Designing a minibinder against a MaoC-like domain-containing protein

This site asks a binder to handle two kinds of chemistry at once: helices bearing aromatic and aliphatic side chains, and a neighbouring strand whose polar backbone offers hydrogen bonds. The target is a MaoC-like domain-containing protein from Pseudomonadota.

Target sequence: MSYAAGEALPPFVIESVSPDAMKQWAVFLADPNPIHLNVEVVKAKGLGDRVINQGPINVAYMMNMLMAAFPDGRIERMESRFLDNVYGGEKAVVSGTVTAVDGDRIDCAVQLDVDGRGTVNSATATIELTR

Starting binder: MSFKVDLKLSPNMSLVYDPDTNTLSVVKTEDGKTKRYSRRLKRKLKSSKEVIEYFAGISPPDFELD

The 66-residue binder initially sets its first strand beside target residues R77 to F82, while its other strands reach target F28, L29 and P56. Its helix runs across target W25, M63, N64 and M67. All structures and effects here come from a structural model, so they are plausible predictions that no experiment has checked. Each design is made from, and compared with, the best one so far, which I call the template.

1. Taken as a pair, K8I and K49L appear to disfavor binding. Binder K8 only grazes the target, but K49 hydrogen-bonds to the backbone of target P71 and G73, which a leucine side chain cannot do. That loss is a possible cause, though the variant cannot be placed reliably enough to tell. The starting binder remains the template.

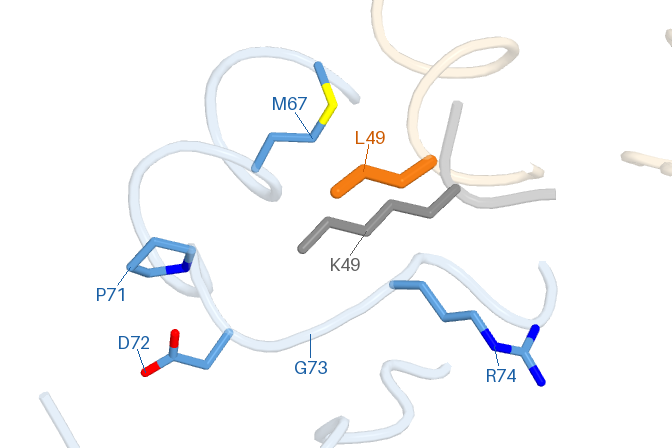
K49L is shown near target P71, G73 and R74, with the old side chain gray, the new one orange and target residues blue. Here and below, any dashes link polar atoms that lie close in one sampled model; the discussion ignores those that don't recur across predictions.

2. When L24V and E53I are introduced, the predicted complex is weaker. In the template, L24 rests against target F28 and E53 against target M67. Both replacements are shorter and beta-branched, so they may reach those partners poorly, but the model finds no dependable binding position to confirm this.

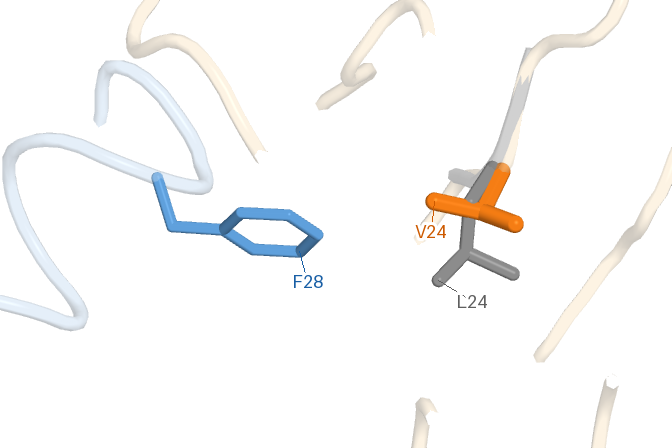
L24V is shown beside target F28, with the variant laid onto the earlier design's pose.

3. The model says S59A with P60N strengthens the interface. At the end of the binder helix, position 59 trades a hydrogen bond to target N64 for nonpolar contact with target Y61. The next residue, previously without a steady partner, now bonds through its backbone to target Q24, as does binder I58. Replacing proline frees a backbone NH, which may help, but the credit belongs to the pair. Both mutations enter the template.

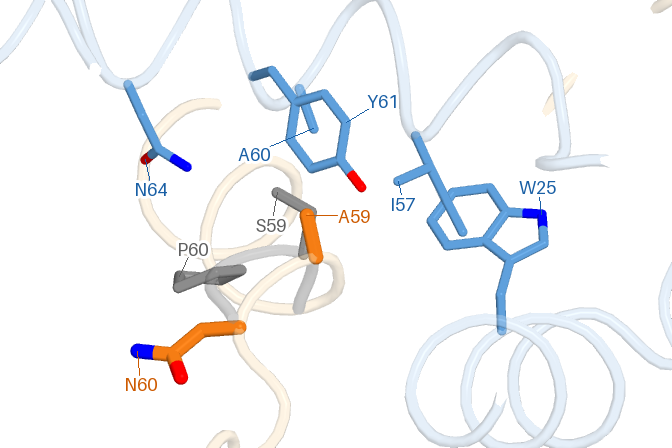
S59A and P60N are shown with target W25, I57, A60, Y61 and N64.

4. The R39H, I58V variant looks like neither a better nor a worse binder than the template in the prediction. Binder H39, on the fourth strand, stays against target F28 and adds a bond to its backbone. In the helix, V58 keeps isoleucine's contacts with target Q24, W25 and F28. Much the same surface stays covered, and neither mutation is kept.

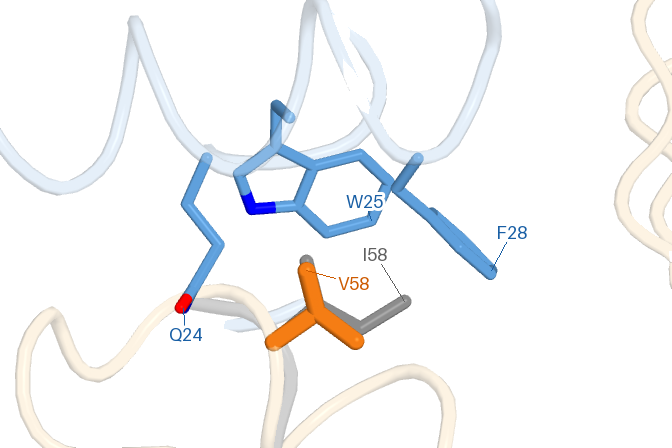
I58V is shown with target Q24, W25 and F28.

5. After L9F and F63L, the binder is expected to hold on about as tightly as the template does. On its first strand, F9 retains the backbone bonds to target S80 and the contact with V59, and also reaches target M63. Binder loop residue 63 has little contact to lose. There seems to be room for a ring at position 9, but the template stays unchanged.

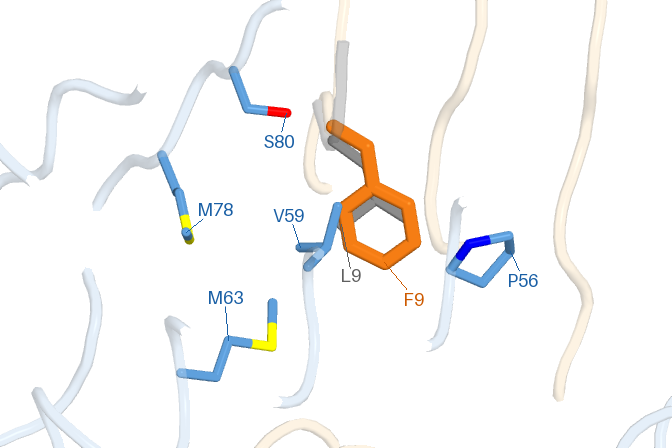
L9F is shown among target P56, V59, M63, M78 and S80.

6. Taken together, L9F and Y37L appear binding-neutral in the model. Binder F9 again reaches target M63, while L37 on the fourth strand touches target L29 as well as D31. Two neutral pairings suggest that leucine already supplies what position 9 needs, and neither mutation is adopted.

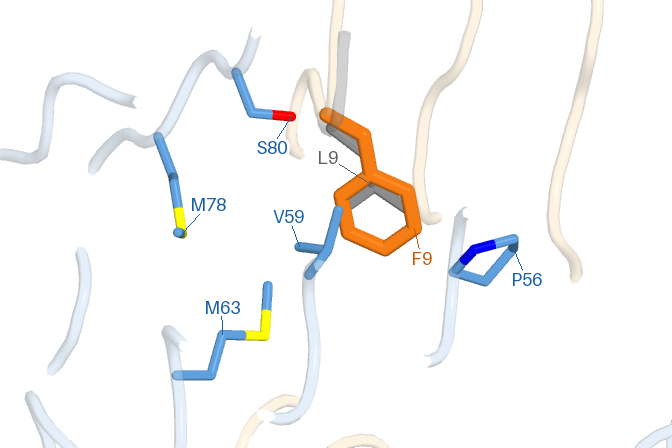
L9F is shown with target V59, M63 and S80 and their neighbours.

7. When P11G and A59R are introduced, the modelled complex is about as tight as before. Binder loop position 11 only skims target E79 and S80 either way. R59 keeps the contact with target Y61 and adds target I57, perhaps using the flexible hydrocarbon stem of arginine. The template does not change.

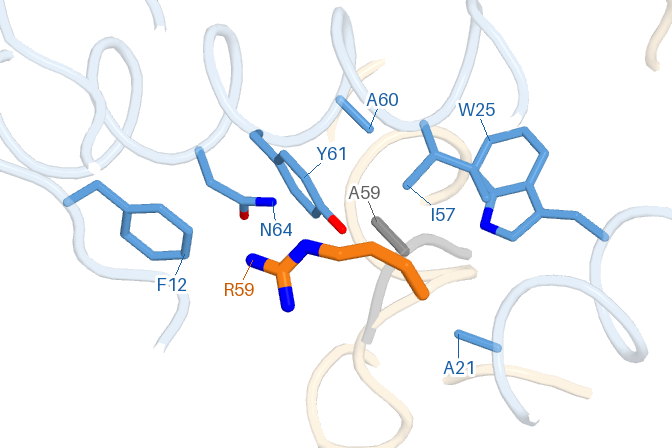
A59R is shown with target residues including W25, I57, Y61 and N64.

8. The model says L24I with I58V greatly strengthens the interface. Binder I24, on the third strand, still meets target F28, while V58 keeps its contacts and adds packing against target Q24. Elsewhere, binder R39 bonds to the backbone of target V27, and binder I52 and A56 gain target M67 and A60. The reshaped side chains may let the helix seat more closely. I58V made no difference alongside R39H, which points to L24I or the combination without isolating either. Both are carried forward.

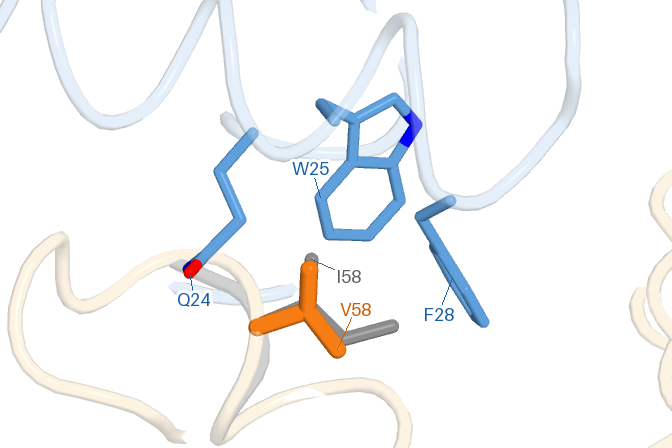
I58V is shown next to target Q24, W25 and F28.

9. The L9P, A56L variant looks like a far worse binder than the template, with no reliable predicted placement. Proline lacks the backbone NH used in strand pairing, so it probably disrupts binder position 9's bonds to target S80. Leucine may also crowd the spot where binder A56 meets target A60 and N64. Either could be enough.

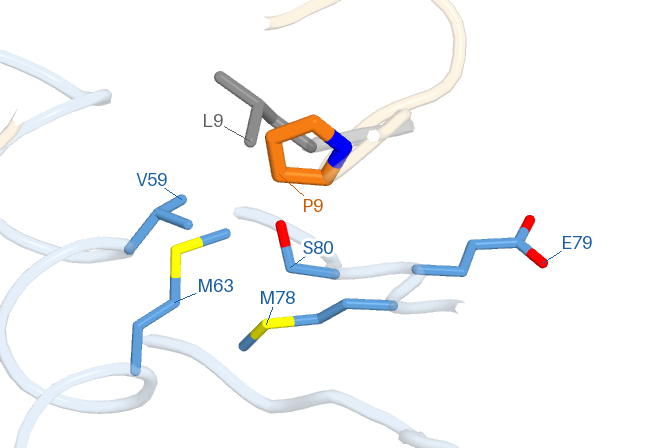
L9P is shown with target V59, M63, M78, E79 and S80.

10. After K49R and F55L, the binder is predicted to hold on far more loosely than the template does. In its helix, R49 bonds to the backbone of target M67, F70 and G73, while L55 keeps target W25 and M63 but loses P56. Binder A56 also loses target A60 and N64. The new hydrogen bonds apparently cannot make up for a poorer fit in the middle of the helix.

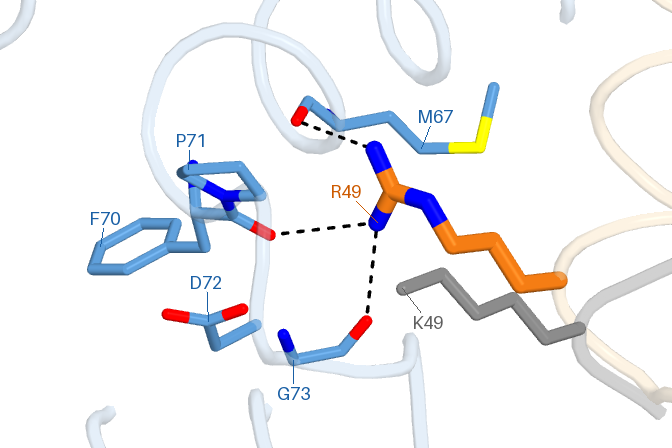
K49R is shown with target M67, F70, P71, D72 and G73.

11. Taken as a pair, M1G and T23I appear to favor binding in the model. Neither the binder's N-terminal residue nor position 23 on its third strand has a steady target contact, before or after, so the contacts do not explain the gain. Both mutations join the template.

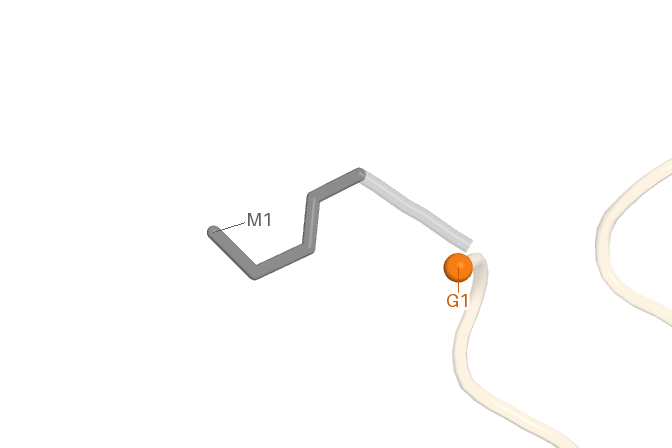
M1G is shown with the old binder laid onto the new pose and no target residue close enough to draw.

12. When I52G and F55M are introduced, the computed complex is much weaker. Binder M55 keeps phenylalanine's partners, but G52 loses target I75 and only brushes M63. Glycine removes hydrophobic bulk and tends to destabilize helices, making it the likelier culprit, although methionine may also fill the space less well than a ring.

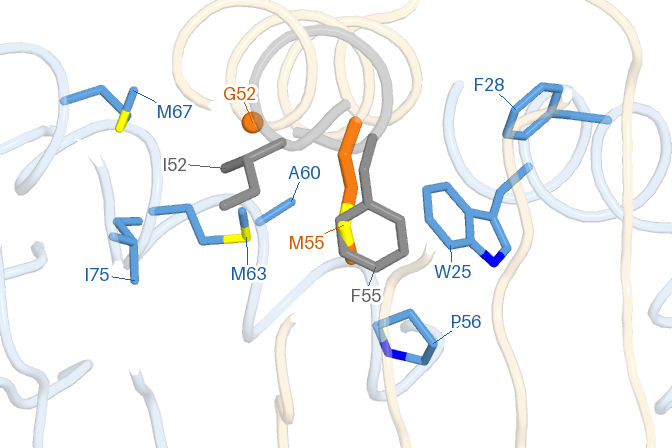
F55M and I52G are shown with target residues including W25, P56, M63 and I75.

13. The model says A59Y with P61Y greatly weakens the interface. Binder Y59 adds target A21, I57 and A60 and a hydrogen bond to N64. However, Y61 gives up the loop proline's seat on target S18, D20 and A21, and binder V58 and N60 lose their backbone bonds to target Q24. The two rings probably displace the turn after the helix.

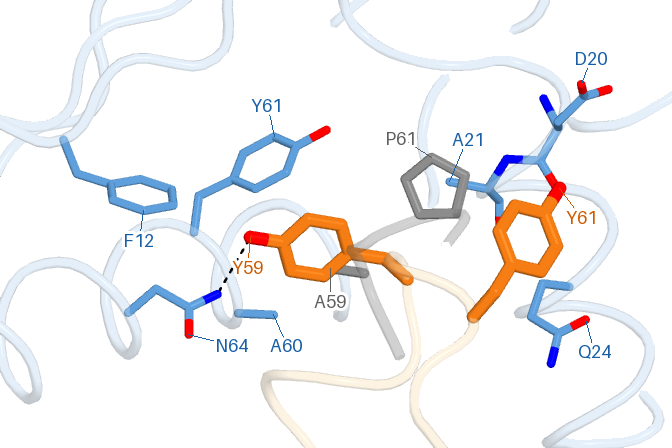
A59Y and P61Y are shown with target residues including D20, A21, Q24, Y61 and N64.

14. The K49N, F63W variant is predicted to be a far worse binder than the template. Binder N49 still touches target R74 but seems too short to bond to the backbone of P71 and G73. Binder W63 gains target Q24 and F28 while V58 loses its hold on Q24, so the indole may be disturbing an existing fit.

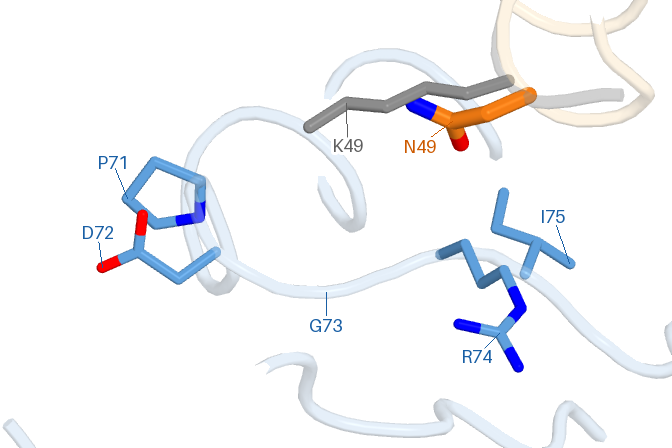
K49N is shown with target P71, D72, G73, R74 and I75.

15. After A59V and L65F, the binder's expected grip is much looser than the template's. V59 adds target I57, and F65 in the binder's tail adds target Q24, yet binder A56, V58 and P61 each lose some packing. Size at 59 is not a sufficient explanation, since arginine is tolerated in design 7. Valine's branching near the helix backbone, or the new ring at 65, may be responsible.

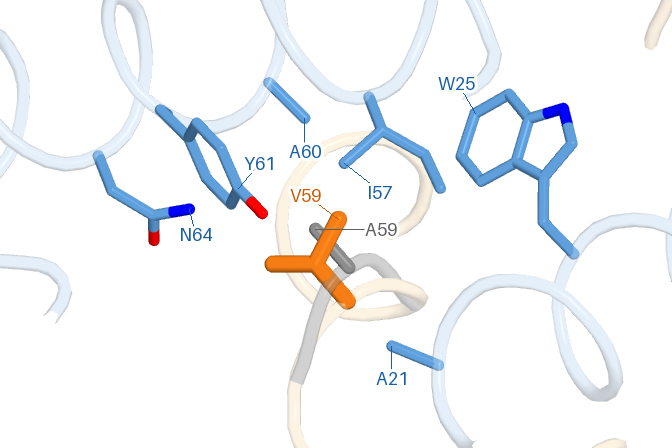
A59V is shown with target A21, W25, I57, A60, Y61 and N64.

16. Taken together, L9G and Y37F appear to strongly disfavor binding in the model. Binder F37 keeps target D31 and adds L29, but G9 loses both target V59 and the bonds to S80. Binder K8 now pairs with target M78 and S80, and binder S10 and M13 leave target F82. This suggests that the strand slips register without its leucine anchor.

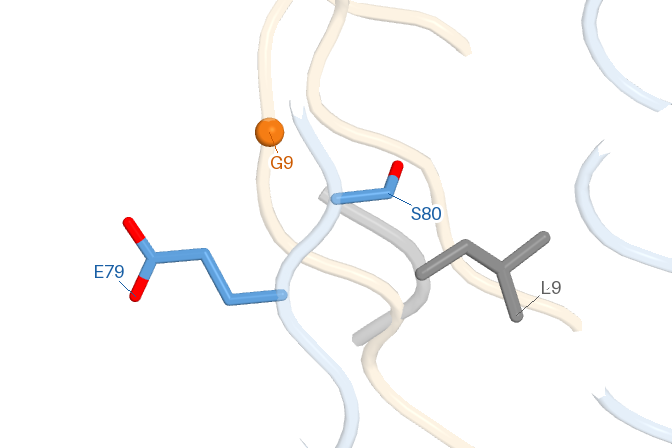
L9G is shown near target E79 and S80, with the old binder laid onto the new pose.

17. When L7M and I24K are introduced, the predicted complex is much weaker, and the binder shifts. Its first-strand residue 7 moves from target R77 and M78 to M63. K24 stays against target F28 and bonds to its backbone, while binder L9 loses target V59 and S80. A charge at the previously nonpolar position 24 could drive the shift, as could methionine's new packing.

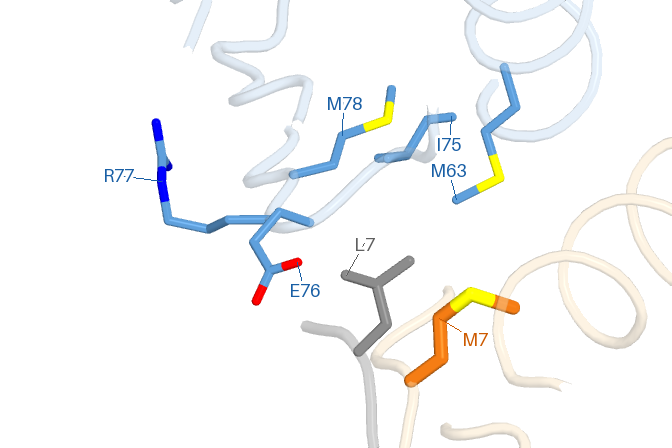
L7M is shown with target M63, I75, E76, R77 and M78.

18. The model says K8I with F55V greatly weakens the interface. Binder I8 gains packing against target E79, but V55 retains only target W25, losing P56 and M63. Binder I52, A56 and V58 lose contacts too. Valine seems too short to bridge the target helices as phenylalanine does.

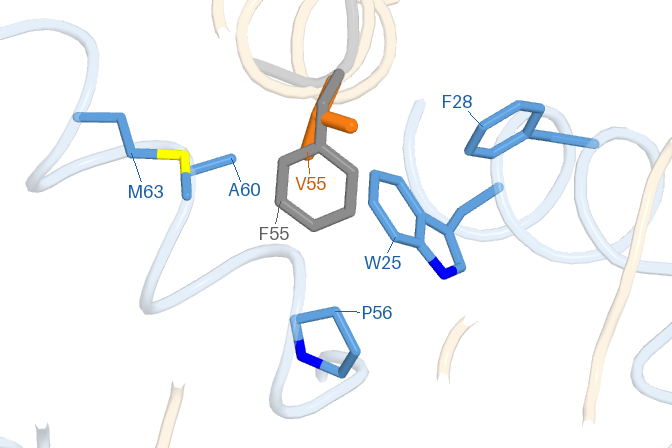
F55V is shown with target W25, F28, P56, A60 and M63.

19. The L9A, S38A variant looks like a far worse binder than the template in the prediction. Binder position 38, on the fourth strand, is peripheral in either form. A9 keeps the backbone bonds to target S80 but no longer reaches target V59, suggesting that strand pairing needs a sizeable hydrophobic side chain alongside it. Neither mutation is kept.

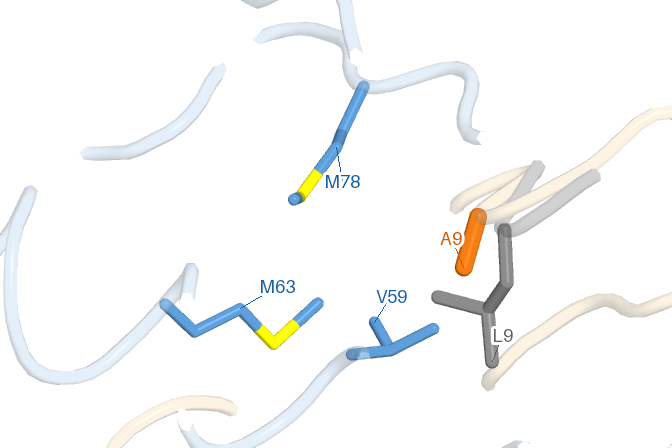
L9A is shown with target V59, M63 and M78.

The best overall is design 11, which carries M1G, T23I, L24I, I58V, S59A and P60N and is predicted to bind far better than the start.

Final sequence: GSFKVDLKLSPNMSLVYDPDTNIISVVKTEDGKTKRYSRRLKRKLKSSKEVIEYFAGVANPDFELD

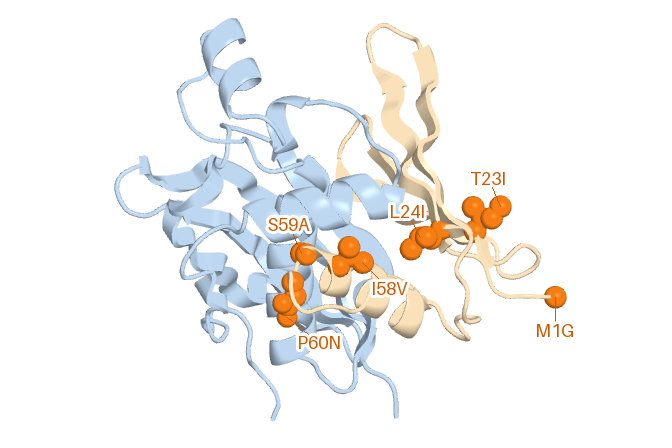
The final complex is shown with the target pale blue, the binder pale orange and the side chains that differ from the start as orange spheres.

So what does this target want? Every mutation comes paired, so preferences at single positions are inferences. On the binder's strands, the predictions favor leucine or phenylalanine at 9, touching target V59 while the backbone pairs with S80. They also favor keeping binder L7 and placing isoleucine at 24 against target F28.

Along the binder helix, they favor lysine at 49 for the backbone of target P71 and G73, isoleucine at 52 for target M63 and I75, and phenylalanine at 55 across target W25, P56 and M63. Alanines suit binder positions 56 and 59, with V58 and N60 making backbone bonds to target Q24 and binder P61 resting on the adjoining surface.

The predictions disfavor designs with tiny residues or proline at binder position 9, glycine at 52, smaller aliphatics at 55, lysine at 24, replacements for K49, or tyrosines at both 59 and 61. Extra contacts do not appear to pay when they cost existing packing and backbone hydrogen bonds.